The target was the flagellar protein FliT from Paraburkholderia.

Target sequence: MDQNQLLERVVGLTQMIEEAAAISDWPRVARLMERRTPLLESLTLPTSPAALQALRRVQASIEGLRSRAITSRAELETEYSTAVRGVQAANAYTRVGML

Starting minibinder: SRAFRRALARAGSPEADGLVLLMVIAFAQLTGDPDDEEGFERMVRFAEAARRRGKSLREIFAAVRRWLRAQ

Co-folded model of the target and the binder:
Amino acid sequence: MDQNQLLERVVGLTQMIEEAAAISDWPRVARLMERRTPLLESLTLPTSPAALQALRRVQASIEGLRSRAITSRAELETEYSTAVRGVQAANAYTRVGML
Amino acid sequence: SRAFRRALARAGSPEADGLVLLMVIAFAQLTGDPDDEEGFERMVRFAEAARRRGKSLREIFAAVRRWLRAQ
């Protein structure tokens, strides 16, 4: 598969990943990212403006997807950390009281 | 991110721009934390050192990918 065909497939998978992320189908995002991984590993330095444009589209998608995932993860981590801290504080009081 | 923008501003050719873009993609793929700007700057410094030793841009990308896997 030549580099242009490889990049076309990478861009196609990237668009499918964006579509899955838009409906919060994170398991599908993960599966599609796994399919894109070996194609990304086969990329070499671009030799044409079209190849550079394709790479820039992929880079922009990764930044946009990462930003969305980080926001969602931070919200979930905040909720989890609050709950874990409450449990840990209660456990610490219980341990001290038993000593 | 900021480190990416600084690297892009210094690139100066289509091949160098391509290298920066491939490194950003590889960093995200192999580290799982594309927001690690300090780690990204370490990668850029590694690539710049290889450049100063006369490595081609293709050799630099191959070396960067290996370096990232070793982190």

All structures and binding effects described here were predicted by computation, and none were measured.

## Candidate 1: Gln29Met

Gln29, on binder helix 2, lay against target Thr37 and Leu40 and hydrogen-bonded to Glu41. Gln29Met was worth a look because it impaired predicted binding relative to the template (the best design so far, here the starting one). The binder could no longer be placed reliably on FliT, possibly because methionine lacks a polar group for Glu41.

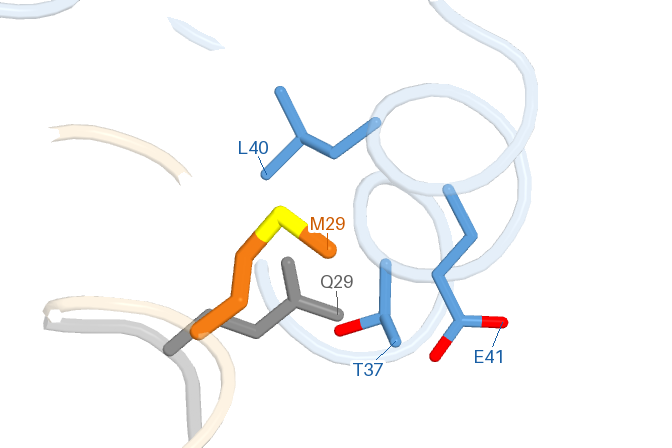
Gln29Met overlaid on the template's pose, with the old side chain gray, the new one orange and target Thr37, Leu40 and Glu41 blue. These views use one predicted model apiece and draw its polar contacts as dashes; the text follows the consensus of the predictions, so the two can differ.

## Candidate 2: Gln29His

Gln29His exchanged the same amide, the partner of target Glu41, for an imidazole ring. In the modelling, it appeared to compromise binding. The resulting pose was uncertain. Histidine can form hydrogen bonds, but its rigid ring may not have matched the reach of glutamine.

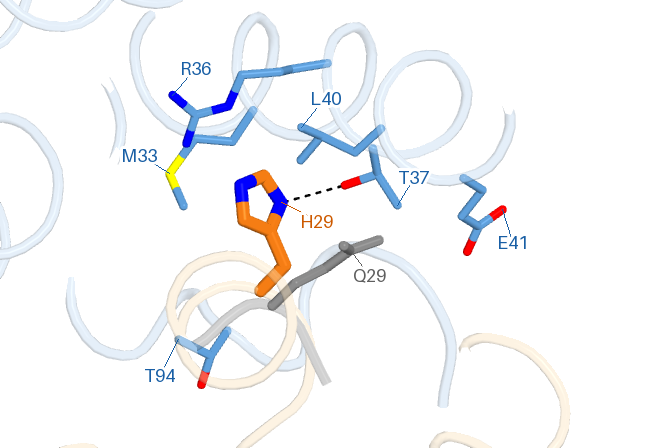
Gln29His with target residues including Thr37, Leu40 and Glu41.

## Candidate 3: Leu22Ala and Arg58Lys

Leu22Ala trimmed a helix 2 residue nestled among target Leu43, Leu45 and Leu55, while Arg58Lys changed a helix 4 residue resting on target Leu45. Predicted binding was far worse than the template's. No dependable complex emerged. Alanine probably left the leucine cluster unfilled, although it was never tested alone.

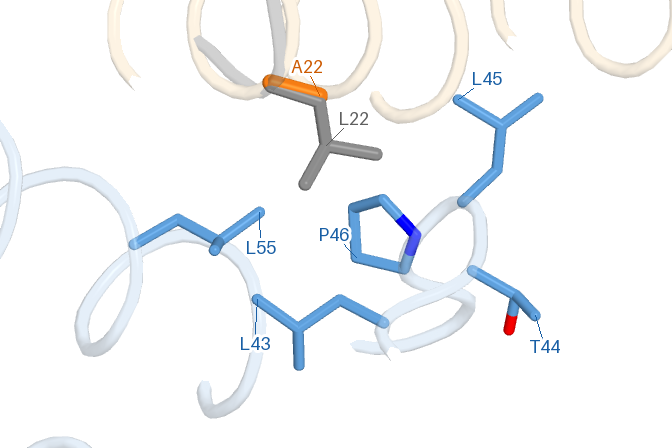
Leu22Ala overlaid on the template's pose, near target Leu43, Leu45 and Leu55.

## Candidate 4: Gln29Trp

Gln29Trp put the largest side chain where glutamine had met target Thr37, Leu40 and Glu41. Computed association was strongly disfavored relative to the template. The binder's position was unresolved, but a heavier penalty than for methionine or histidine suggested limited room at this site.

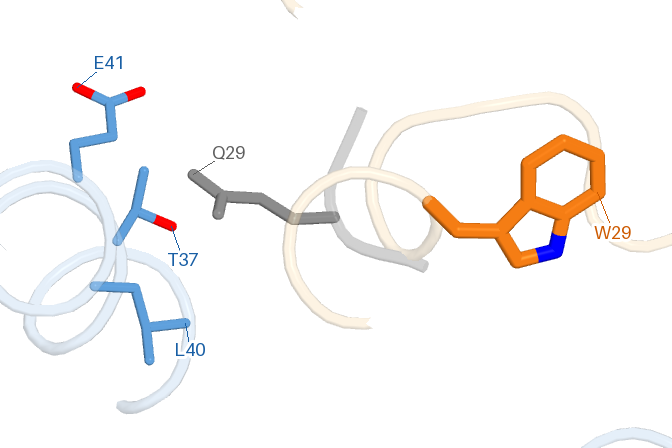
Gln29Trp overlaid on the template's pose, beside target Thr37, Leu40 and Glu41.

## Candidate 5: Leu19Asn

Leu19Asn placed a polar group on helix 2, where leucine had only grazed target Leu45. Interaction with the target was expected to be strongly disfavored. There was no trustworthy pose, and so faint a contact did not explain the loss. Asparagine, a poor helix former, may have unsettled the binder's own fold.

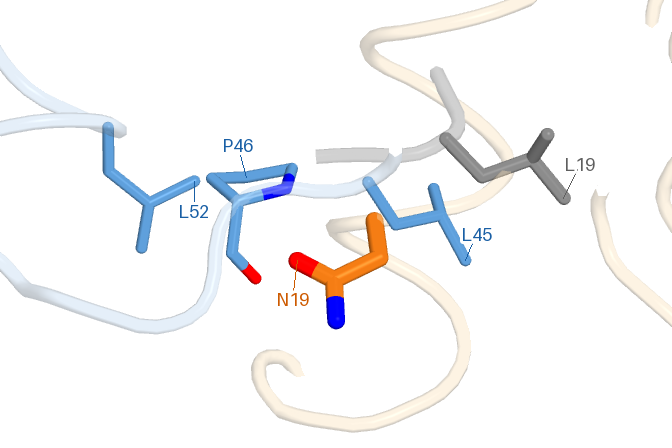
Leu19Asn overlaid on the template's pose, near target Leu45, Pro46 and Leu52.

## Candidate 6: Leu22Asp

Leu22Asp introduced a carboxylate where the binder had contacted target Leu43, Leu45 and Leu55. The replacement deserved attention because it severely impaired predicted binding. No reliable arrangement was found. Burying a charge among leucines is costly, and aspartate, like alanine, probably failed to supply the nonpolar bulk this patch needed.

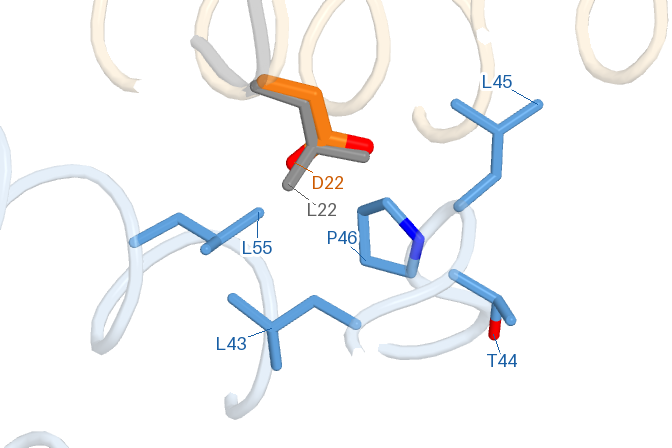
Leu22Asp overlaid on the template's pose, among target Leu43, Leu45 and Leu55.

## Candidate 7: Arg58Lys

Arg58Lys, now alone, kept the positive charge of the binder residue that leaned on target Leu45. According to the calculations, it appeared to weaken binding. The pose was again uncertain, though lysine may have covered the leucine less well than arginine's broad guanidinium group. The loss was smaller than in candidate 3, suggesting that Leu22Ala had added harm there.

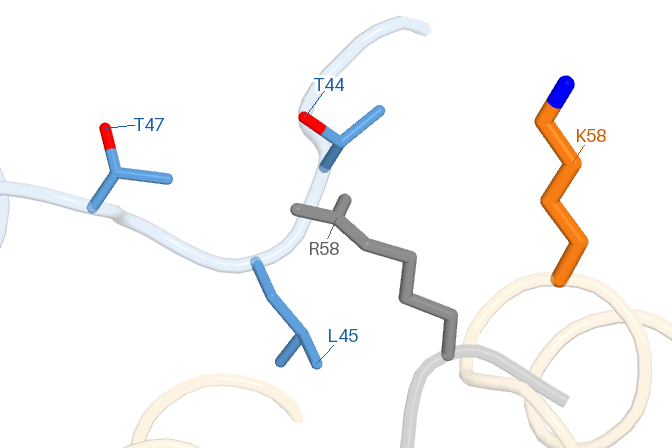
Arg58Lys overlaid on the template's pose, near target Thr44, Leu45 and Thr47.

## Candidate 8: Asp17Glu

Asp17Glu lengthened an acidic helix 2 residue that had scarcely reached target Leu52. Predicted binding was far better than the template's, and this candidate became the template.

Glu17 settled against target Leu52 and formed a salt bridge with Arg56, so the extra methylene probably provided both reach and packing surface. Elsewhere, binder Leu22 picked up target Thr44, while binder Arg58 left target Leu45.

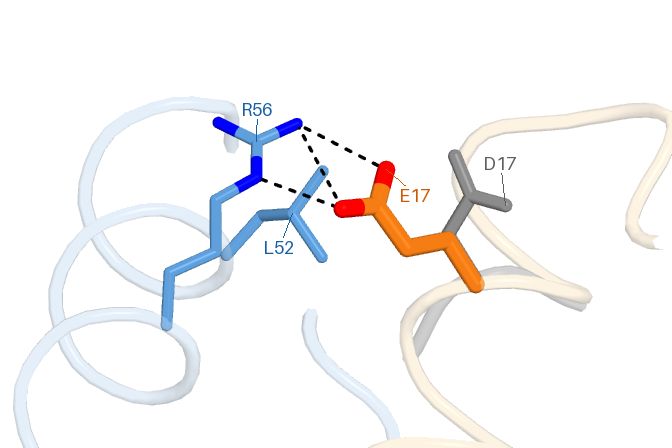
Asp17Glu with target Leu52 and Arg56.

## Candidate 9: Leu57Ile

Leu57Ile moved the branch point of a helix 4 side chain that just brushed target Leu45. Modelled association was strongly disfavored relative to the new template.

Ile57 made fuller contact with target Leu45, and binder Arg69 gained a salt bridge to target Glu41. On helix 2, however, Leu19 and Leu22 lost target Leu45 and Thr44 respectively, and Gln29 lost a hydrogen bond to the backbone of target Thr37. The beta-branched residue may have improved its own contact by nudging that helix out of place.

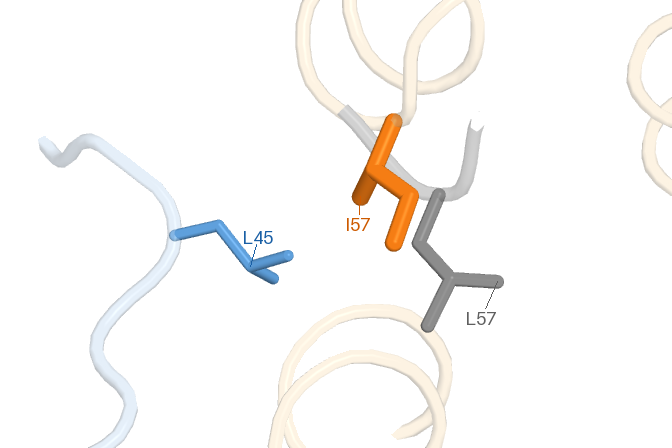
Leu57Ile beside target Leu45.

## Candidate 10: Leu21Met and Asp35Asn

Leu21Met altered a helix 2 residue spanning target Leu55, Arg56 and Gln59, and Asp35Asn neutralized a loop residue salt-bridged to target Arg66. With both replacements, interaction was predicted to be much less favorable.

Met21 retained target Arg56 and Gln59 but lost Leu55, while Asn35 still touched target Arg66 without the salt bridge. Either loss could have been responsible.

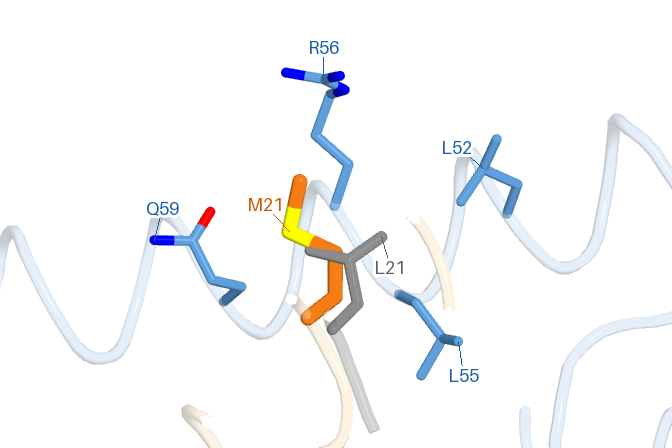
Leu21Met with target Leu52, Leu55, Arg56 and Gln59.

## Candidate 11: Gly18Phe and Gln29Leu

Gly18Phe added a ring where helix 2 skimmed target Leu45, Pro46, Leu52 and Leu55. Gln29Leu removed the amide that bonded to target Glu41 and the Thr37 backbone. The pair merited a look because it sharply reduced computed binding.

The complex could not be modelled with confidence. Phenylalanine may have crowded a close approach between the chains, but its effect could not be separated from that of Gln29Leu.

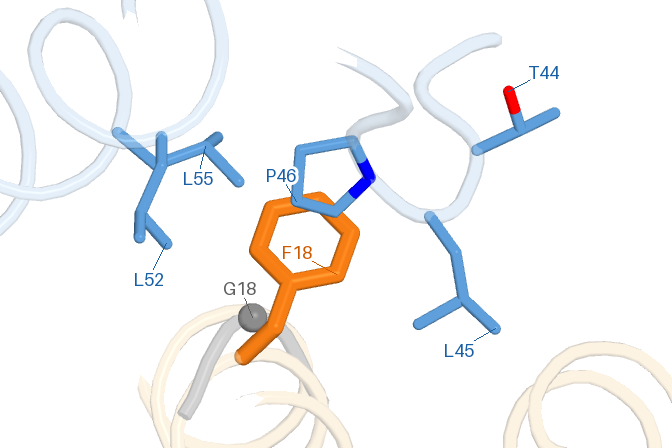
Gly18Phe overlaid on the template's pose, among target Leu45, Pro46, Leu52 and Leu55.

## Candidate 12: Leu30Val

Leu30Val shortened a helix 2 residue that had no persistent contact with FliT. In the predictions, it appeared to boost binding, and it joined Asp17Glu in the template.

Val30 had no lasting target contact either, but binder Arg65 gained a hydrogen bond to the backbone of target Glu41. The benefit was presumably indirect, perhaps a small repacking of the binder's helices.

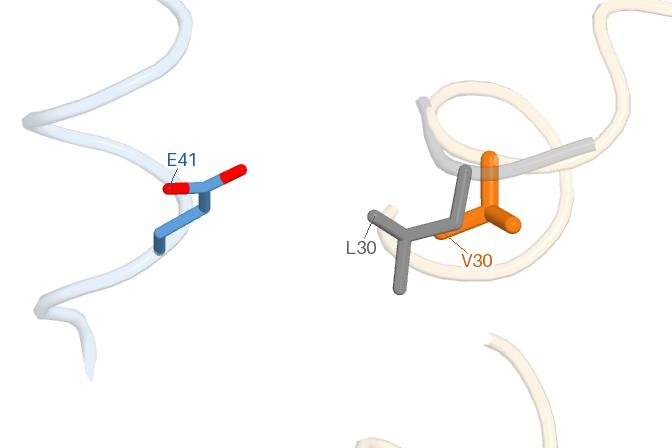
Leu30Val with target Glu41.

## Candidate 13: Phe4Gly

Phe4Gly removed the helix 1 ring that rested on target Gln59. Modelled binding was worse than the template's. Gly4 made no regular contact with the target, so lost packing was a likely cause, and glycine's flexibility may also have loosened the helix.

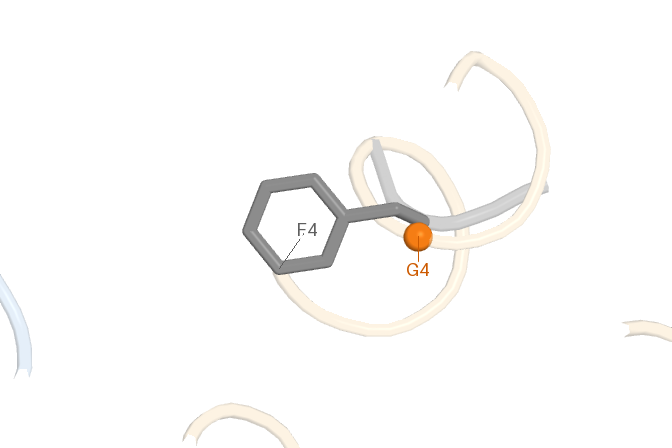
Phe4Gly with the template overlaid on the new pose and no target residue near enough to draw.

## Candidate 14: Val24Tyr and Gln29Ser

Val24Tyr enlarged a helix 2 residue touching target Gln59. Gln29Ser shrank one that, in this template, lay against target Thr37 and Leu40 without its earlier hydrogen bonds. Predicted association was favored over that of the template, and both replacements were carried forward.

Tyr24 reached target Ile62 as well as Gln59, Ser29 only grazed target Thr37, and binder Ile25 lost contact with target Gln59. The ring may have covered more of the target helix, and a small polar residue may have fitted position 29 where bulky or nonpolar ones had not. Neither replacement was tested alone.

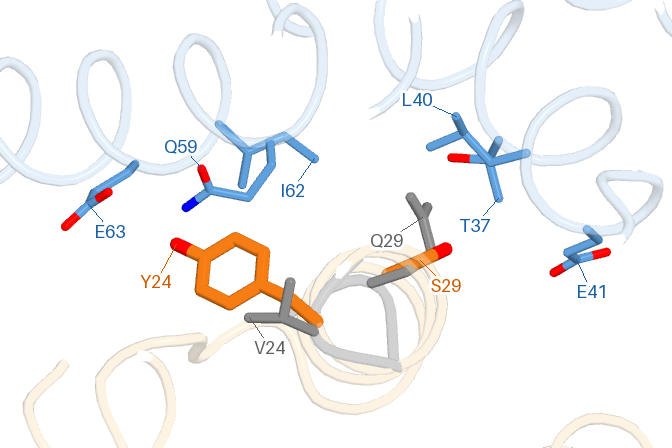
Val24Tyr and Gln29Ser with target residues including Thr37, Leu40, Gln59 and Ile62.

## Candidate 15: Tyr24Arg

Tyr24Arg swapped the ring lying across target Gln59 and Ile62 for a flexible, charged chain. Interaction under this variant was expected to be disfavored.

Arg24 formed a salt bridge with target Glu63 but gave up the ring's packing. Binder Arg5 lost its own bridge to Glu63, and binder Ile25 and Asp33 lost their links to target Val58 and Arg66 respectively. The new ion pair seemed merely to have displaced an existing one.

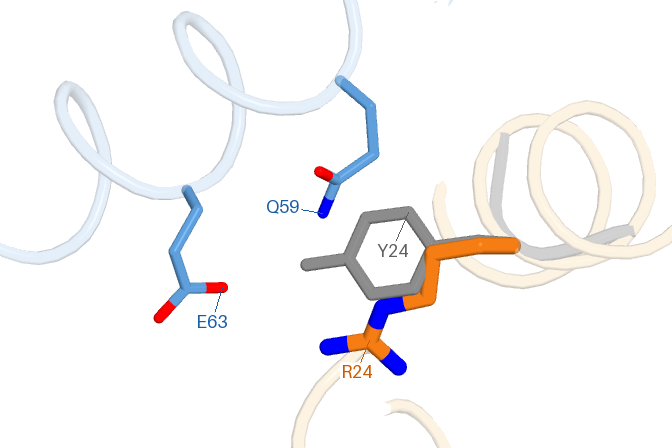
Tyr24Arg near target Gln59 and Glu63, with the template overlaid on the new pose.

## Candidate 16: Phe4Tyr and Asp33Gly

Phe4Tyr added a hydroxyl to the ring on target Gln59, and Asp33Gly removed a loop carboxylate paired with target Arg66. The combination was of interest because it impaired predicted binding.

Tyr4 kept the packing and hydrogen-bonded to target Gln59. Target Glu63 gained hydrogen bonds from binder Tyr24 and the Ser1 backbone but lost its salt bridge with binder Arg5, and Gly33 hardly reached target Arg66. Lost ion pairs or a looser loop may have outweighed the new bonds, though neither replacement could be singled out.

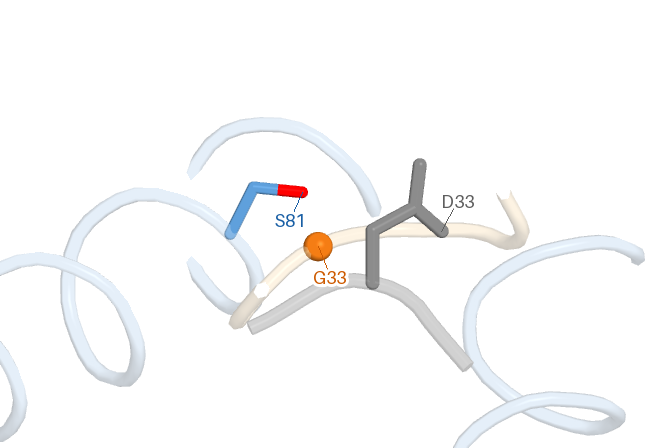
Asp33Gly and target Ser81, with the template overlaid on the new pose.

## Candidate 17: Leu21Gly and Leu22Thr

Leu21Gly removed the side chain that met target Leu55, Arg56 and Gln59. Leu22Thr put a smaller, more polar residue where leucine had contacted target Leu43, Thr44, Leu45 and Leu55. By computation, the pair appeared to compromise binding severely. No credible pose remained, probably because helix 2 had lost much of its nonpolar face and some of its helical stability.

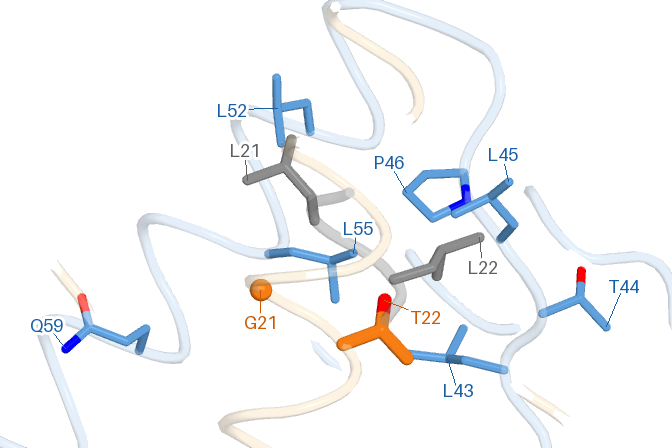
Leu21Gly and Leu22Thr with target residues including Leu43, Leu45, Leu55 and Gln59.

## Final design and interface preferences

The best design overall was candidate 14, carrying Asp17Glu, Val24Tyr, Gln29Ser and Leu30Val. Its predicted binding was far better than that of the starting design, and its interface was modelled with confidence.

Final sequence: SRAFRRALARAGSPEAEGLVLLMYIAFASVTGDPDDEEGFERMVRFAEAARRRGKSLREIFAAVRRWLRAQ

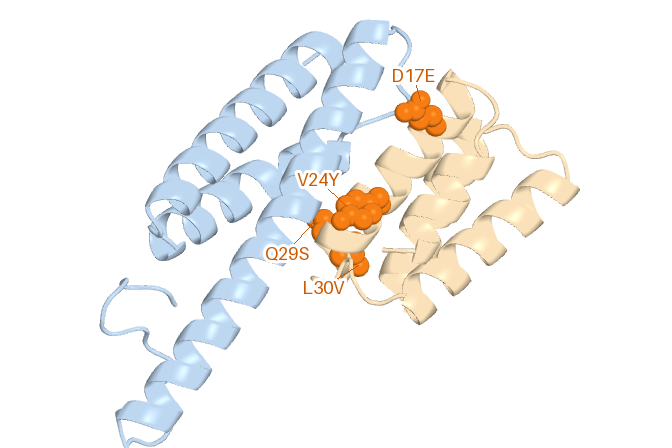
The final complex, with FliT pale blue, the binder pale orange and the side chains of Glu17, Tyr24, Ser29 and Val30 as orange spheres.

The predictions favored an interface built on the nonpolar face of binder helix 2. Leucine suited positions 19, 21 and 22, which together covered the target's Leu43 to Leu45 loop and its helical Leu55, Arg56 and Gln59. Binder Ile25, never varied, met target Leu40, Val58 and Ile62. Aromatic rings at binder positions 4 and 24 lay on target Gln59, with Tyr24 extending to Ile62.

Around this core, the favored design matched the target's charges. Position 17 preferred the longer acid, glutamate, to reach target Arg56. Binder Asp33 and Asp35 paired with target Arg66, binder Arg5 paired with target Glu63, and binder Arg65 bonded to the backbone of target Leu40 and Glu41. Position 29 fared best as glutamine or, alongside Tyr24, as serine, and valine outdid leucine at position 30.

The predictions argued against small or polar residues at the core leucines, bulky or nonpolar residues at 29, glycine at 4, arginine at 24, isoleucine at 57 and lysine at 58. Enlarging Gly18 and removing the loop's negative charges were also disfavored, though only tested in combinations. A new contact tended not to help predicted binding when established ones were lost with it.